# Mutating a nanobody against a bacterial mRNA interferase

Target, a bacterial mRNA interferase: MQKHSKSYPKRGEIFIADLDPGFGREMRKKRPILVISNNTLNKNSNTLIMVPFSSIVPEFMGPNIVDIENEGLDKRSAIIVDQIRSVDKGRLINKVGNLTSYKLFEVEDALKIVLGLESLV

Starting binder, a nanobody (VHH): EVQLVESGGGLVQAGESLRLSCAASGSIAGAFLAGWYRQPPGKQREGVAAIRRDDETVYAESVKGRFAISKANAKNTVYLQMNSLRPEDTAVYYCKVLTPYGHYWGQGTQVTVSS

Modelled complex:
């Protein structure tokens, strides 16, 4: 019996996604996004959780910004973690890369800060 | 705010070791992530190693098994032990921390590895 490999978006992958329509200050347009949801959710749900990239890199970087360069993108970008969003997989257009483990660490800890998830020791 | 000062850089021969230190002027106990970046000559800055508040670590593939990051919260210091150094490890090494207030960088220390 031959098993088929099923492709699904994986944590740490970067896709071009269509984020239109949006409302208010929500990020819109076709842009790169990072899949941040766990792979059980990514495999089994119609939705996933992502954070978007911006080509506008602020001069002053608050804790919500992760600076990104050459992670499968044409130009310098930043991940805007406070724009975290659940999206339907149908918004994904094509994969463009993977984030390094180092940068994924940075995104994860930026998310902890903006979501108020403080580790008590 | 946190000010970071790196030390321990220098000129070494391939195969030798160096230990970098990053002294913080403020407490790093509140830092979510502390780590090391490097900028090789003519190349962009890249992540090397990072350590979380709970001591979970990450390393660039090119340094796994050779470099070790650690921290001493009581001394407000982050360390990078660099073993089996290679000429491609030549770079300016920067300390960085992420706090609830943002990203903080040191001034950098030069590491040069001759063949």
């Amino acid at each position: 019996m031959q098993k088929h490999s099923k492709s699904y978006p994986k944590r740490g992958e970067i896709f071009i996604a269509d984020l239109d329509p949006g409302f208010g200050r929500e990020m819109r347009k076709k842009r790169p996004i990072l899949v941040i949801s766990n792979n059980t959710l990514n495999k089994n749900s119609n939705t996933l959780i992502m954070v978007p990239f911006s080509s506008i890199v602020p001069e002053f970087m608050g804790p919500n910004i992760v600076d990104i360069e050459n992670e499968g993108l044409d130009k310098r970008s930043a991940i805007i973690v406070d724009q975290i969003r659940s999206v339907d997989k149908g918004r994904l257009i094509n994969k463009v890369g993977n984030l390094t483990s180092y940068k994924l660490f940075e995104v994860e800890d930026a998310l902890k800060i903006v979501l108020g998830l403080e580790s008590l020791v | 705010e946190v000010q970071l000062v790196e030390s321990g850089g220098g000129l070494v021969q391939a195969g030798e070791s160096l230990r970098l230190s990053c002294a913080a002027s403020g407490s790093i106990a509140g830092a979510f992530l502390a780590g090391w970046y490097r900028q090789p000559p003519g190349k962009q800055r890249e992540g090397v190693a990072a350590i979380r508040r709970d001591d979970e670590t990450v390393y660039a593939e090119s340094v796994k098994g050779r470099f070790a990051i650690s921290k001493a919260n009581a001394k407000n210091t982050v360390y990078l032990q660099m073993n089996s150094l290679r000429p491609e490890d030549t770079a300016v090494y920067y300390c960085k921390v992420l706090t609830p207030y943002g990203h903080y960088w040191g001034q950098g220390t030069q590491v040069t590895v001759s063949s």

The site centres on the target's helical stretch from S101 to I113, where Y102 and F105 offer aromatic surface beside the acidic E106, E108 and D109. It is flanked by the F60–P63 loop, strand residues I65 and V66, and further loops around N70 and E118. The nanobody meets it with all three CDRs and part of its framework.

Residues are numbered sequentially along each chain, not by an antibody scheme. Every structure and binding outcome here is computed rather than measured. Each variant is built on, and compared with, the best design so far, called the reference.

## V58L

The V58L variant shows essentially unchanged predicted binding. In CDR2, V58 rests against target S101, Y102 and F105, and leucine covers the same patch. The position appears to accept either aliphatic side chain, with no benefit from the extra carbon. The starting design remains the reference.

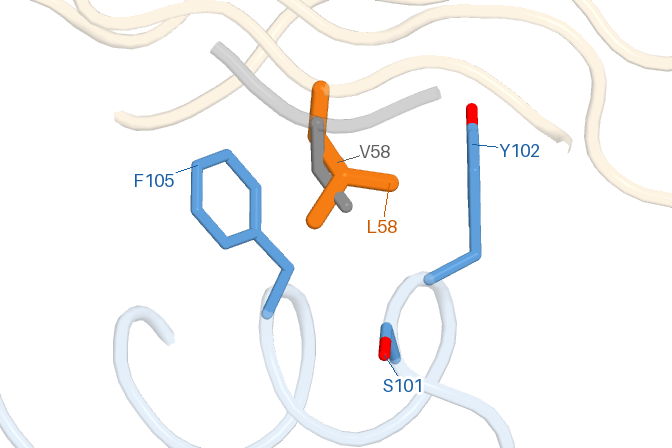
V58L beside target S101, Y102 and F105, with the old side chain gray, the new one orange and target residues blue. The close-ups each come from a single predicted structure, whose polar contacts are dashed; the description keeps to bonds found in a majority of the models.

## L33K

Compared with the reference, L33K produces far looser predicted binding. L33 in CDR1 lies against target F105, E106 and D109, while the lysine variant cannot be placed reliably. Although nearby acids might seem to invite a positive charge, this spot probably needs leucine's nonpolar bulk against the helix. L33 stays.

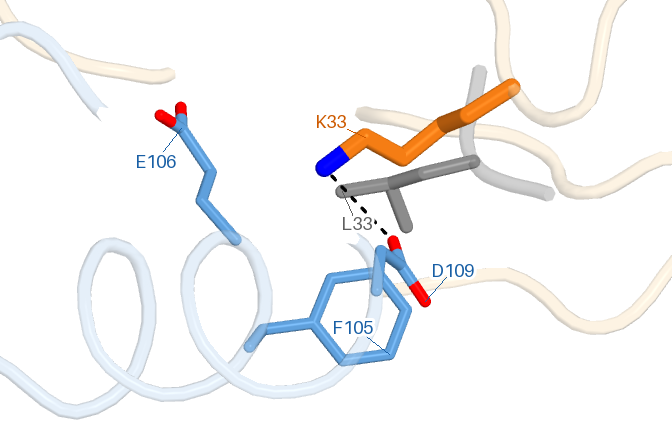
L33K with target F105, E106 and D109.

## D55G

As a result of D55G, predicted affinity increases. Neither residue at this CDR2 position makes a lasting contact with the target, so contacts do not explain the gain. Glycine might ease a turn or remove charge near an acidic surface, but both ideas are conjecture. This variant becomes the reference.

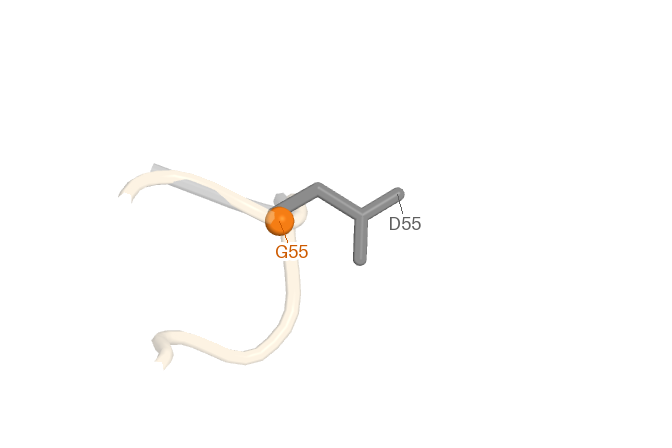
D55G, with no target residue near enough to draw.

## G102Y

With G102Y installed, the nanobody is predicted to be a far inferior binder. G102 in CDR3 only grazes target M61, G62 and P63, and with tyrosine no dependable binding arrangement emerges. The ring may not fit beside this loop, or CDR3 may need glycine's backbone freedom. The mutation is dropped.

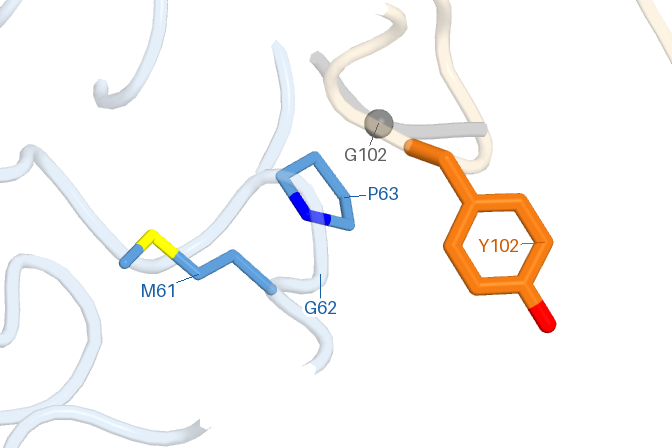
G102Y with target M61, G62 and P63.

## H103W

If we introduce H103W, we see tighter modelled binding. H103 in CDR3 leans on target M61 and hydrogen-bonds to the backbone of I65. Tryptophan preserves these interactions, adds packing against target E106, and gains a main-chain hydrogen bond with the M61 backbone.

The larger ring plausibly spans the gap between the target's loop and helix while still offering an NH donor. The reference is now D55G+H103W.

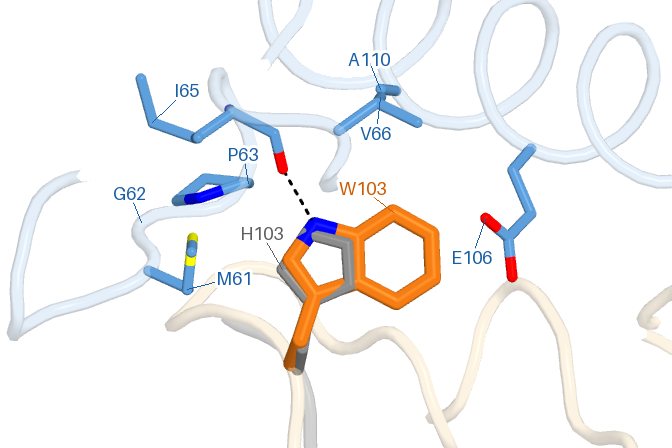
H103W with target M61, G62, P63, I65, V66, E106 and A110.

## P100A

P100A seems not to matter for predicted binding. The CDR3 proline brushes target P63 and I113, whereas alanine settles against target L120. Proline's rigid ring appears dispensable here, but the new contact brings no clear advantage, and the reference keeps P100.

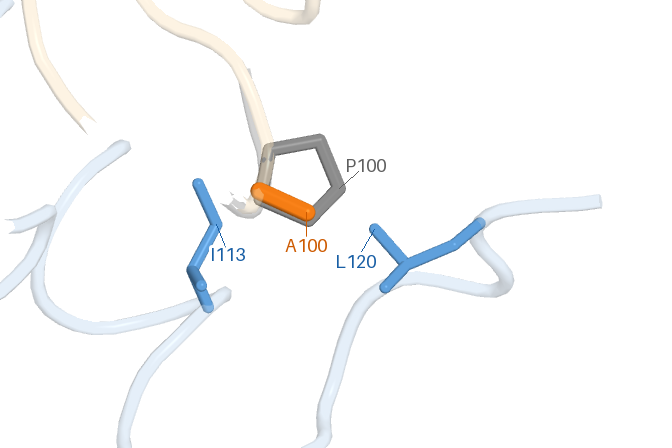
P100A with target I113 and L120.

## L98N

The L98N variant shows greatly reduced predicted binding. L98 in CDR3 nestles among target P63, D109, A110 and I113, and asparagine trades that packing for a hydrogen bond to E106. Elsewhere, binder L33 and R52 stop packing against target D109, and binder W36 loses its backbone hydrogen bond to target Y102.

New contacts from binder F32 to target D109 and from binder R52 to the target's F105 backbone do not compensate. A small amide is probably a poor filler for this largely nonpolar patch, and L98 is kept.

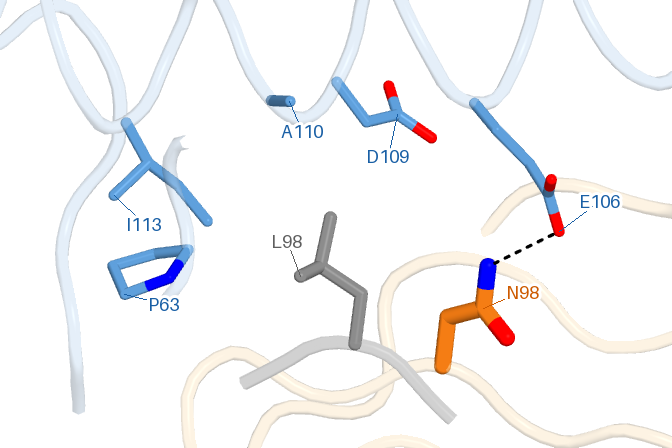
L98N with target P63, E106, D109, A110 and I113.

## L33I+E56Y

Against the reference, L33I+E56Y produces much looser computed binding. Isoleucine retains leucine's contacts with target F105, E106 and D109, and tyrosine in CDR2 lies against F105 as the glutamate does. Binder F32 and A50 even gain packing, against target D109 and F105 respectively.

These contacts do not account for the loss. Isoleucine's branching or tyrosine's bulk could strain the fit, but neither mutation is tested alone. Both are discarded.

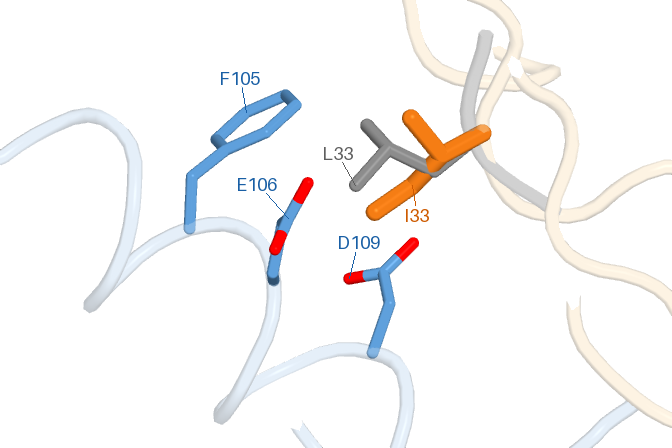
L33I with target F105, E106 and D109.

## R52Y

As a result of R52Y, predicted affinity decreases sharply. R52 in CDR2 lies along target F105 and D109 and forms salt bridges with E108 and D109, despite the nearby positive K112. The tyrosine variant has no trustworthy placement on the target. A neutral ring cannot replace the charge pairing, which likely explains the loss. R52 stays.

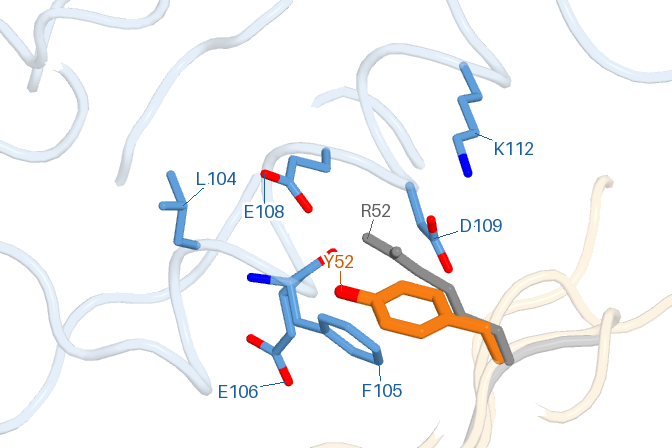
R52Y overlaid on the reference pose, with target L104, F105, E106, E108, D109 and K112.

## A31I+P100A

With A31I+P100A installed, the nanobody is expected to be a superior binder. Position 31 in CDR1 has no persistent target contact before or after, and A100 skims target P63 and I113 much as proline does, so the contacts leave the gain unexplained.

P100A alone is neutral on the same reference, which points to A31I or to the combination, perhaps acting through loop shape. The reference becomes A31I+D55G+P100A+H103W.

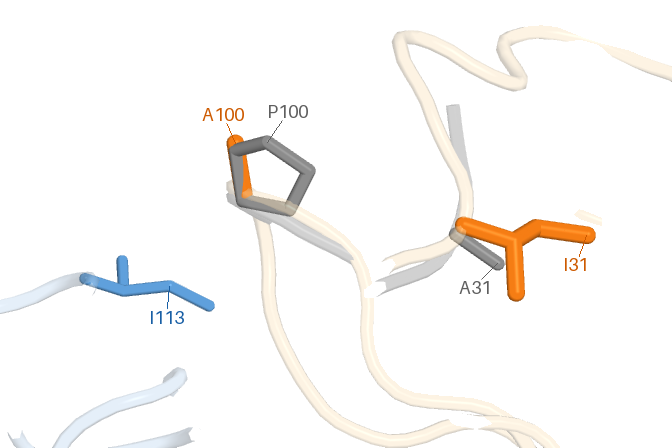
A31I+P100A with target I113.

## G102V

If we introduce G102V, we see looser predicted binding. Valine packs against target F60 and M61, where glycine only grazes M61, G62 and P63, yet the added contact does not pay. Together with G102Y, this suggests that the CDR3 position needs glycine's small size or flexibility. The reference keeps G102.

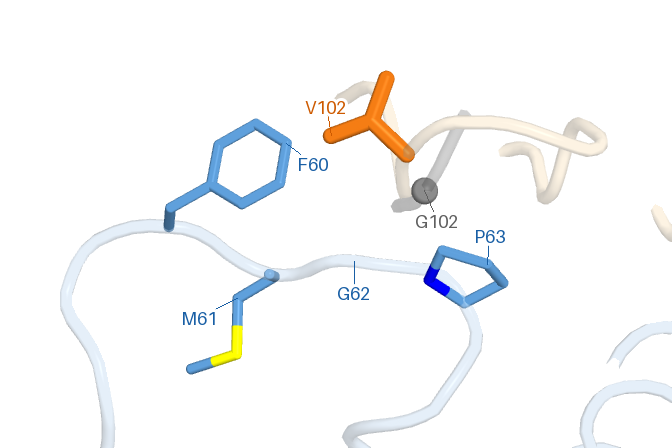
G102V with target F60, M61, G62 and P63.

## K96T

K96T seems to hurt binding in the prediction. K96 in CDR3 forms a salt bridge with target E106, although it also sits near the like-charged K103. Threonine loses the bridge and only just reaches target Y102.

Binder R45 gains a salt bridge with target D67 while approaching the positive R76, and binder A50 gains packing against target F105. The lost pairing with E106 apparently outweighs these changes, and K96 is retained.

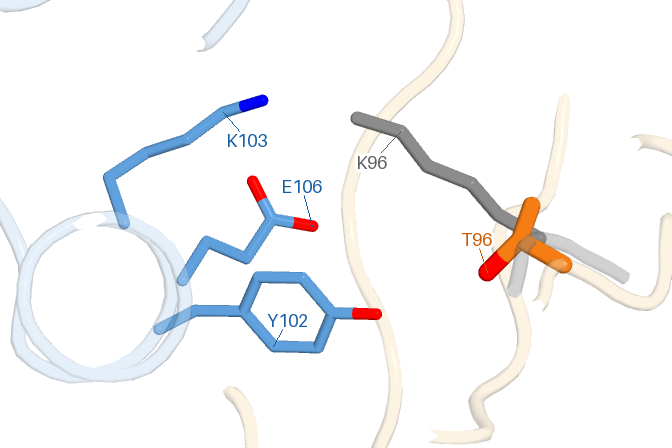
K96T with target Y102, K103 and E106.

## F32A

The F32A variant shows about the same predicted binding as the reference. F32 in CDR1 rests on target I113 and E118, while alanine contacts L120 instead. Either the ring contributes little or the new contact offsets its removal, so a large interface residue need not be essential. The reference is unchanged.

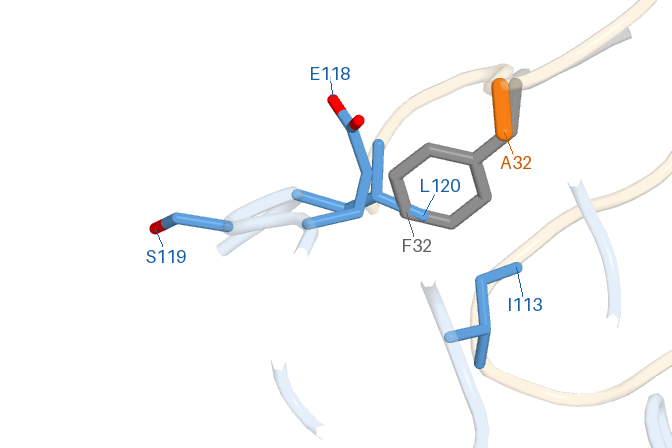
F32A with target I113, E118, S119 and L120.

## G55D

Compared with the reference, the reversion G55D produces roughly equivalent modelled binding. Again, neither residue holds a contact with the target. The earlier advantage of glycine does not reappear, so it may depend on the surrounding sequence or be less robust than it first looks. G55 remains in the reference.

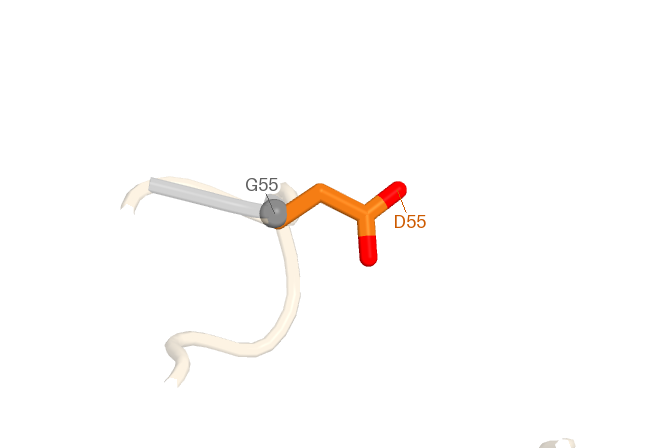
G55D, with no target residue close enough to show.

## Y101F

With Y101F, predicted affinity holds. Both rings at this CDR3 position make only glancing contact with target F60, M61, G62 and P63. The tyrosine hydroxyl therefore appears to add little at the interface. The reference keeps Y101.

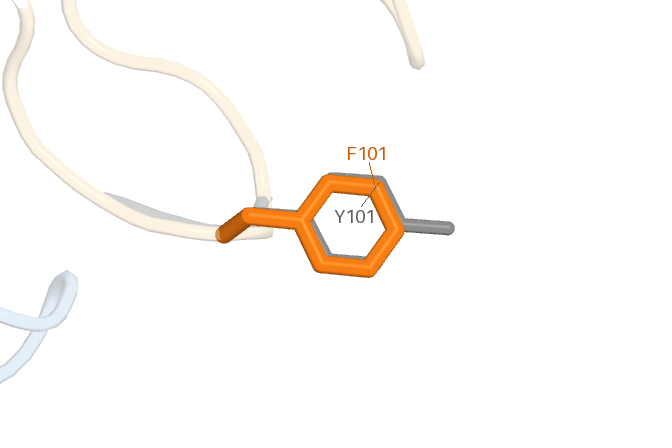
Y101F, with no target residue within drawing distance.

## W103H

With the reversion W103H installed, the nanobody is predicted to be an inferior binder. Histidine still touches target M61 and hydrogen-bonds to the I65 backbone, but the E106 packing and the main-chain bond to M61 disappear. Binder R53 also loses its salt bridge with target E118. This mirrors H103W and supports a benefit from the larger ring in both backgrounds. W103 stays.

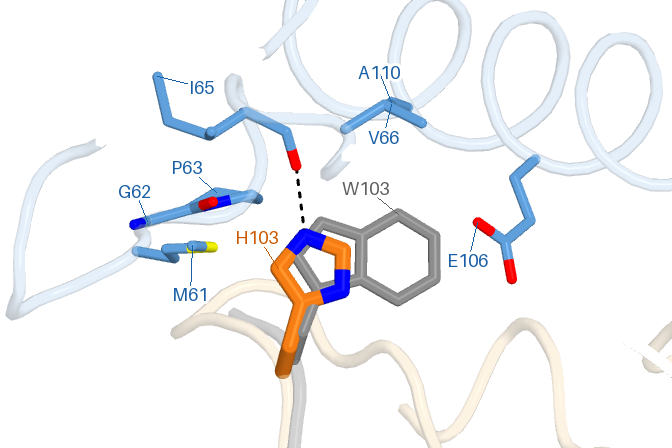
W103H with target M61, G62, P63, I65, V66, E106 and A110.

## L33E+T99D

If we introduce L33E+T99D, we see far looser computed binding. L33 packs against target F105, E106 and D109, and T99 in CDR3 lightly touches target P63 and I113. Neither replacement keeps a stable contact.

Repulsion from the acidic helix and the loss of leucine's packing are both plausible causes, though the shares of the two mutations cannot be separated. Neither is carried forward.

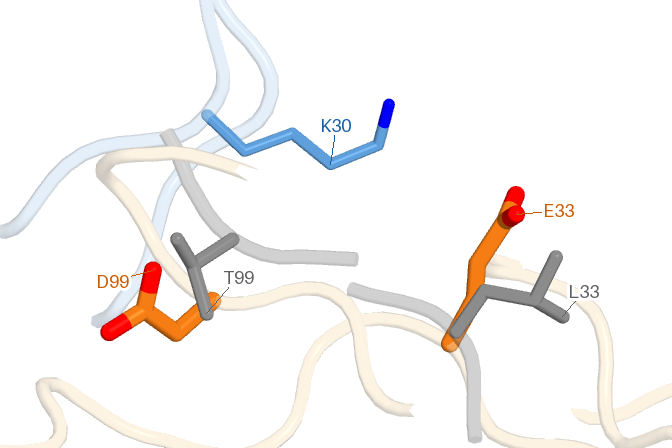
L33E+T99D with target K30, the reference binder overlaid on the variant's pose.

## T57I

T57I seems to make no difference to predicted binding. Threonine and isoleucine alike sit at the fringe of target F105. This CDR2 side chain is probably too peripheral for added hydrophobicity to count, and the reference keeps T57.

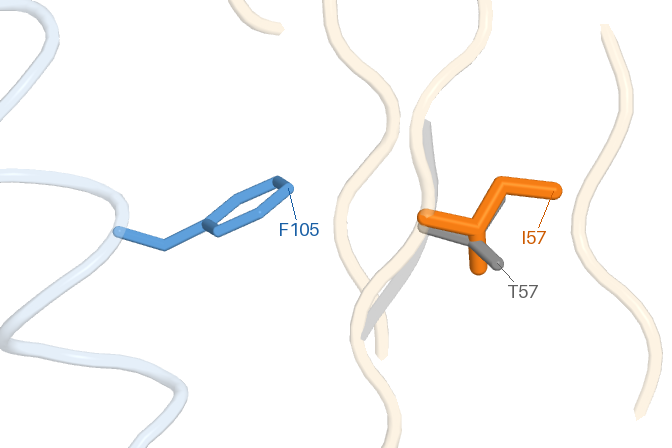
T57I with target F105.

## Y101Q

The Y101Q variant shows practically unchanged predicted binding. Glutamine keeps tyrosine's faint contact with target F60, G62 and P63, though not with M61. Taken with Y101F, this suggests that the position requires neither the hydroxyl nor the ring. The mutation is not adopted.

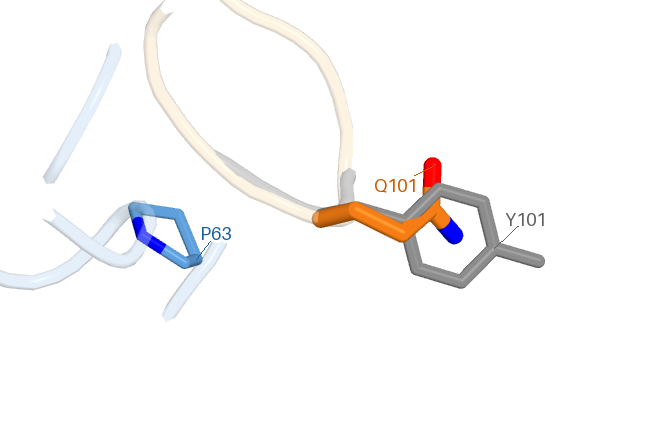
Y101Q with target P63.

## A31I+D55G+P100A+H103W

The best design overall is A31I+D55G+P100A+H103W. It is predicted to bind far better than the starting nanobody, and its interface is modelled with confidence.

Final sequence: EVQLVESGGGLVQAGESLRLSCAASGSIAGIFLAGWYRQPPGKQREGVAAIRRDGETVYAESVKGRFAISKANAKNTVYLQMNSLRPEDTAVYYCKVLTAYGWYWGQGTQVTVSS

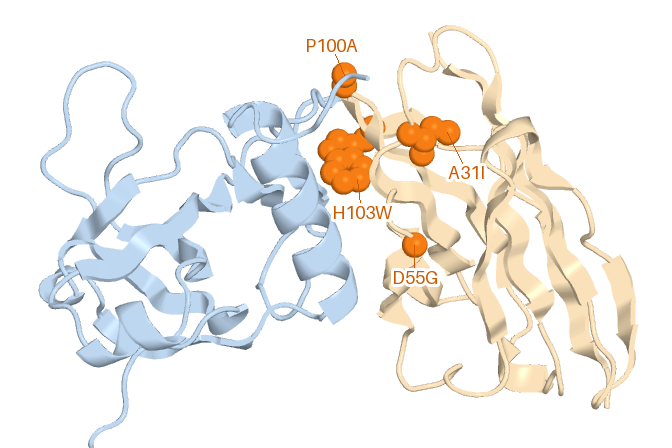
The whole final complex, with the target pale blue, the binder pale orange and the side chains changed by A31I+D55G+P100A+H103W as orange spheres.

## What this target wants from a binder

The predictions favor nonpolar packing along the target helix, with positive charges placed where they can reach its acids. Binder L33 and L98 supply the packing, and leucine is the best residue tried at each. Binder R52 pairs with target E108 and D109, and binder K96 with target E106, so long basic side chains suit both positions.

At binder position 103, the predictions favor tryptophan, which links target M61, I65 and E106. This is the best-supported gain, since reversing it sets the design back. Next door, binder position 102 does best as glycine. Framework residues W36, Y37 and A49 contact the helix around target Y102, but their importance is untested.

Binder positions 32, 57, 58, 100 and 101 tolerate the substitutions tried. G55 and the I31–A100 pair accompany predicted gains that contacts do not explain, and the benefit of G55 is not consistent.

The predictions argue against charge at binder position 33, a small polar residue at 98, added bulk at 102, and removal of the basic residues at 52 or 96. They also disfavor L33I+E56Y and L33E+T99D as pairs. Extra contacts alone are a poor guide, since a variant can gain them while its predicted binding weakens.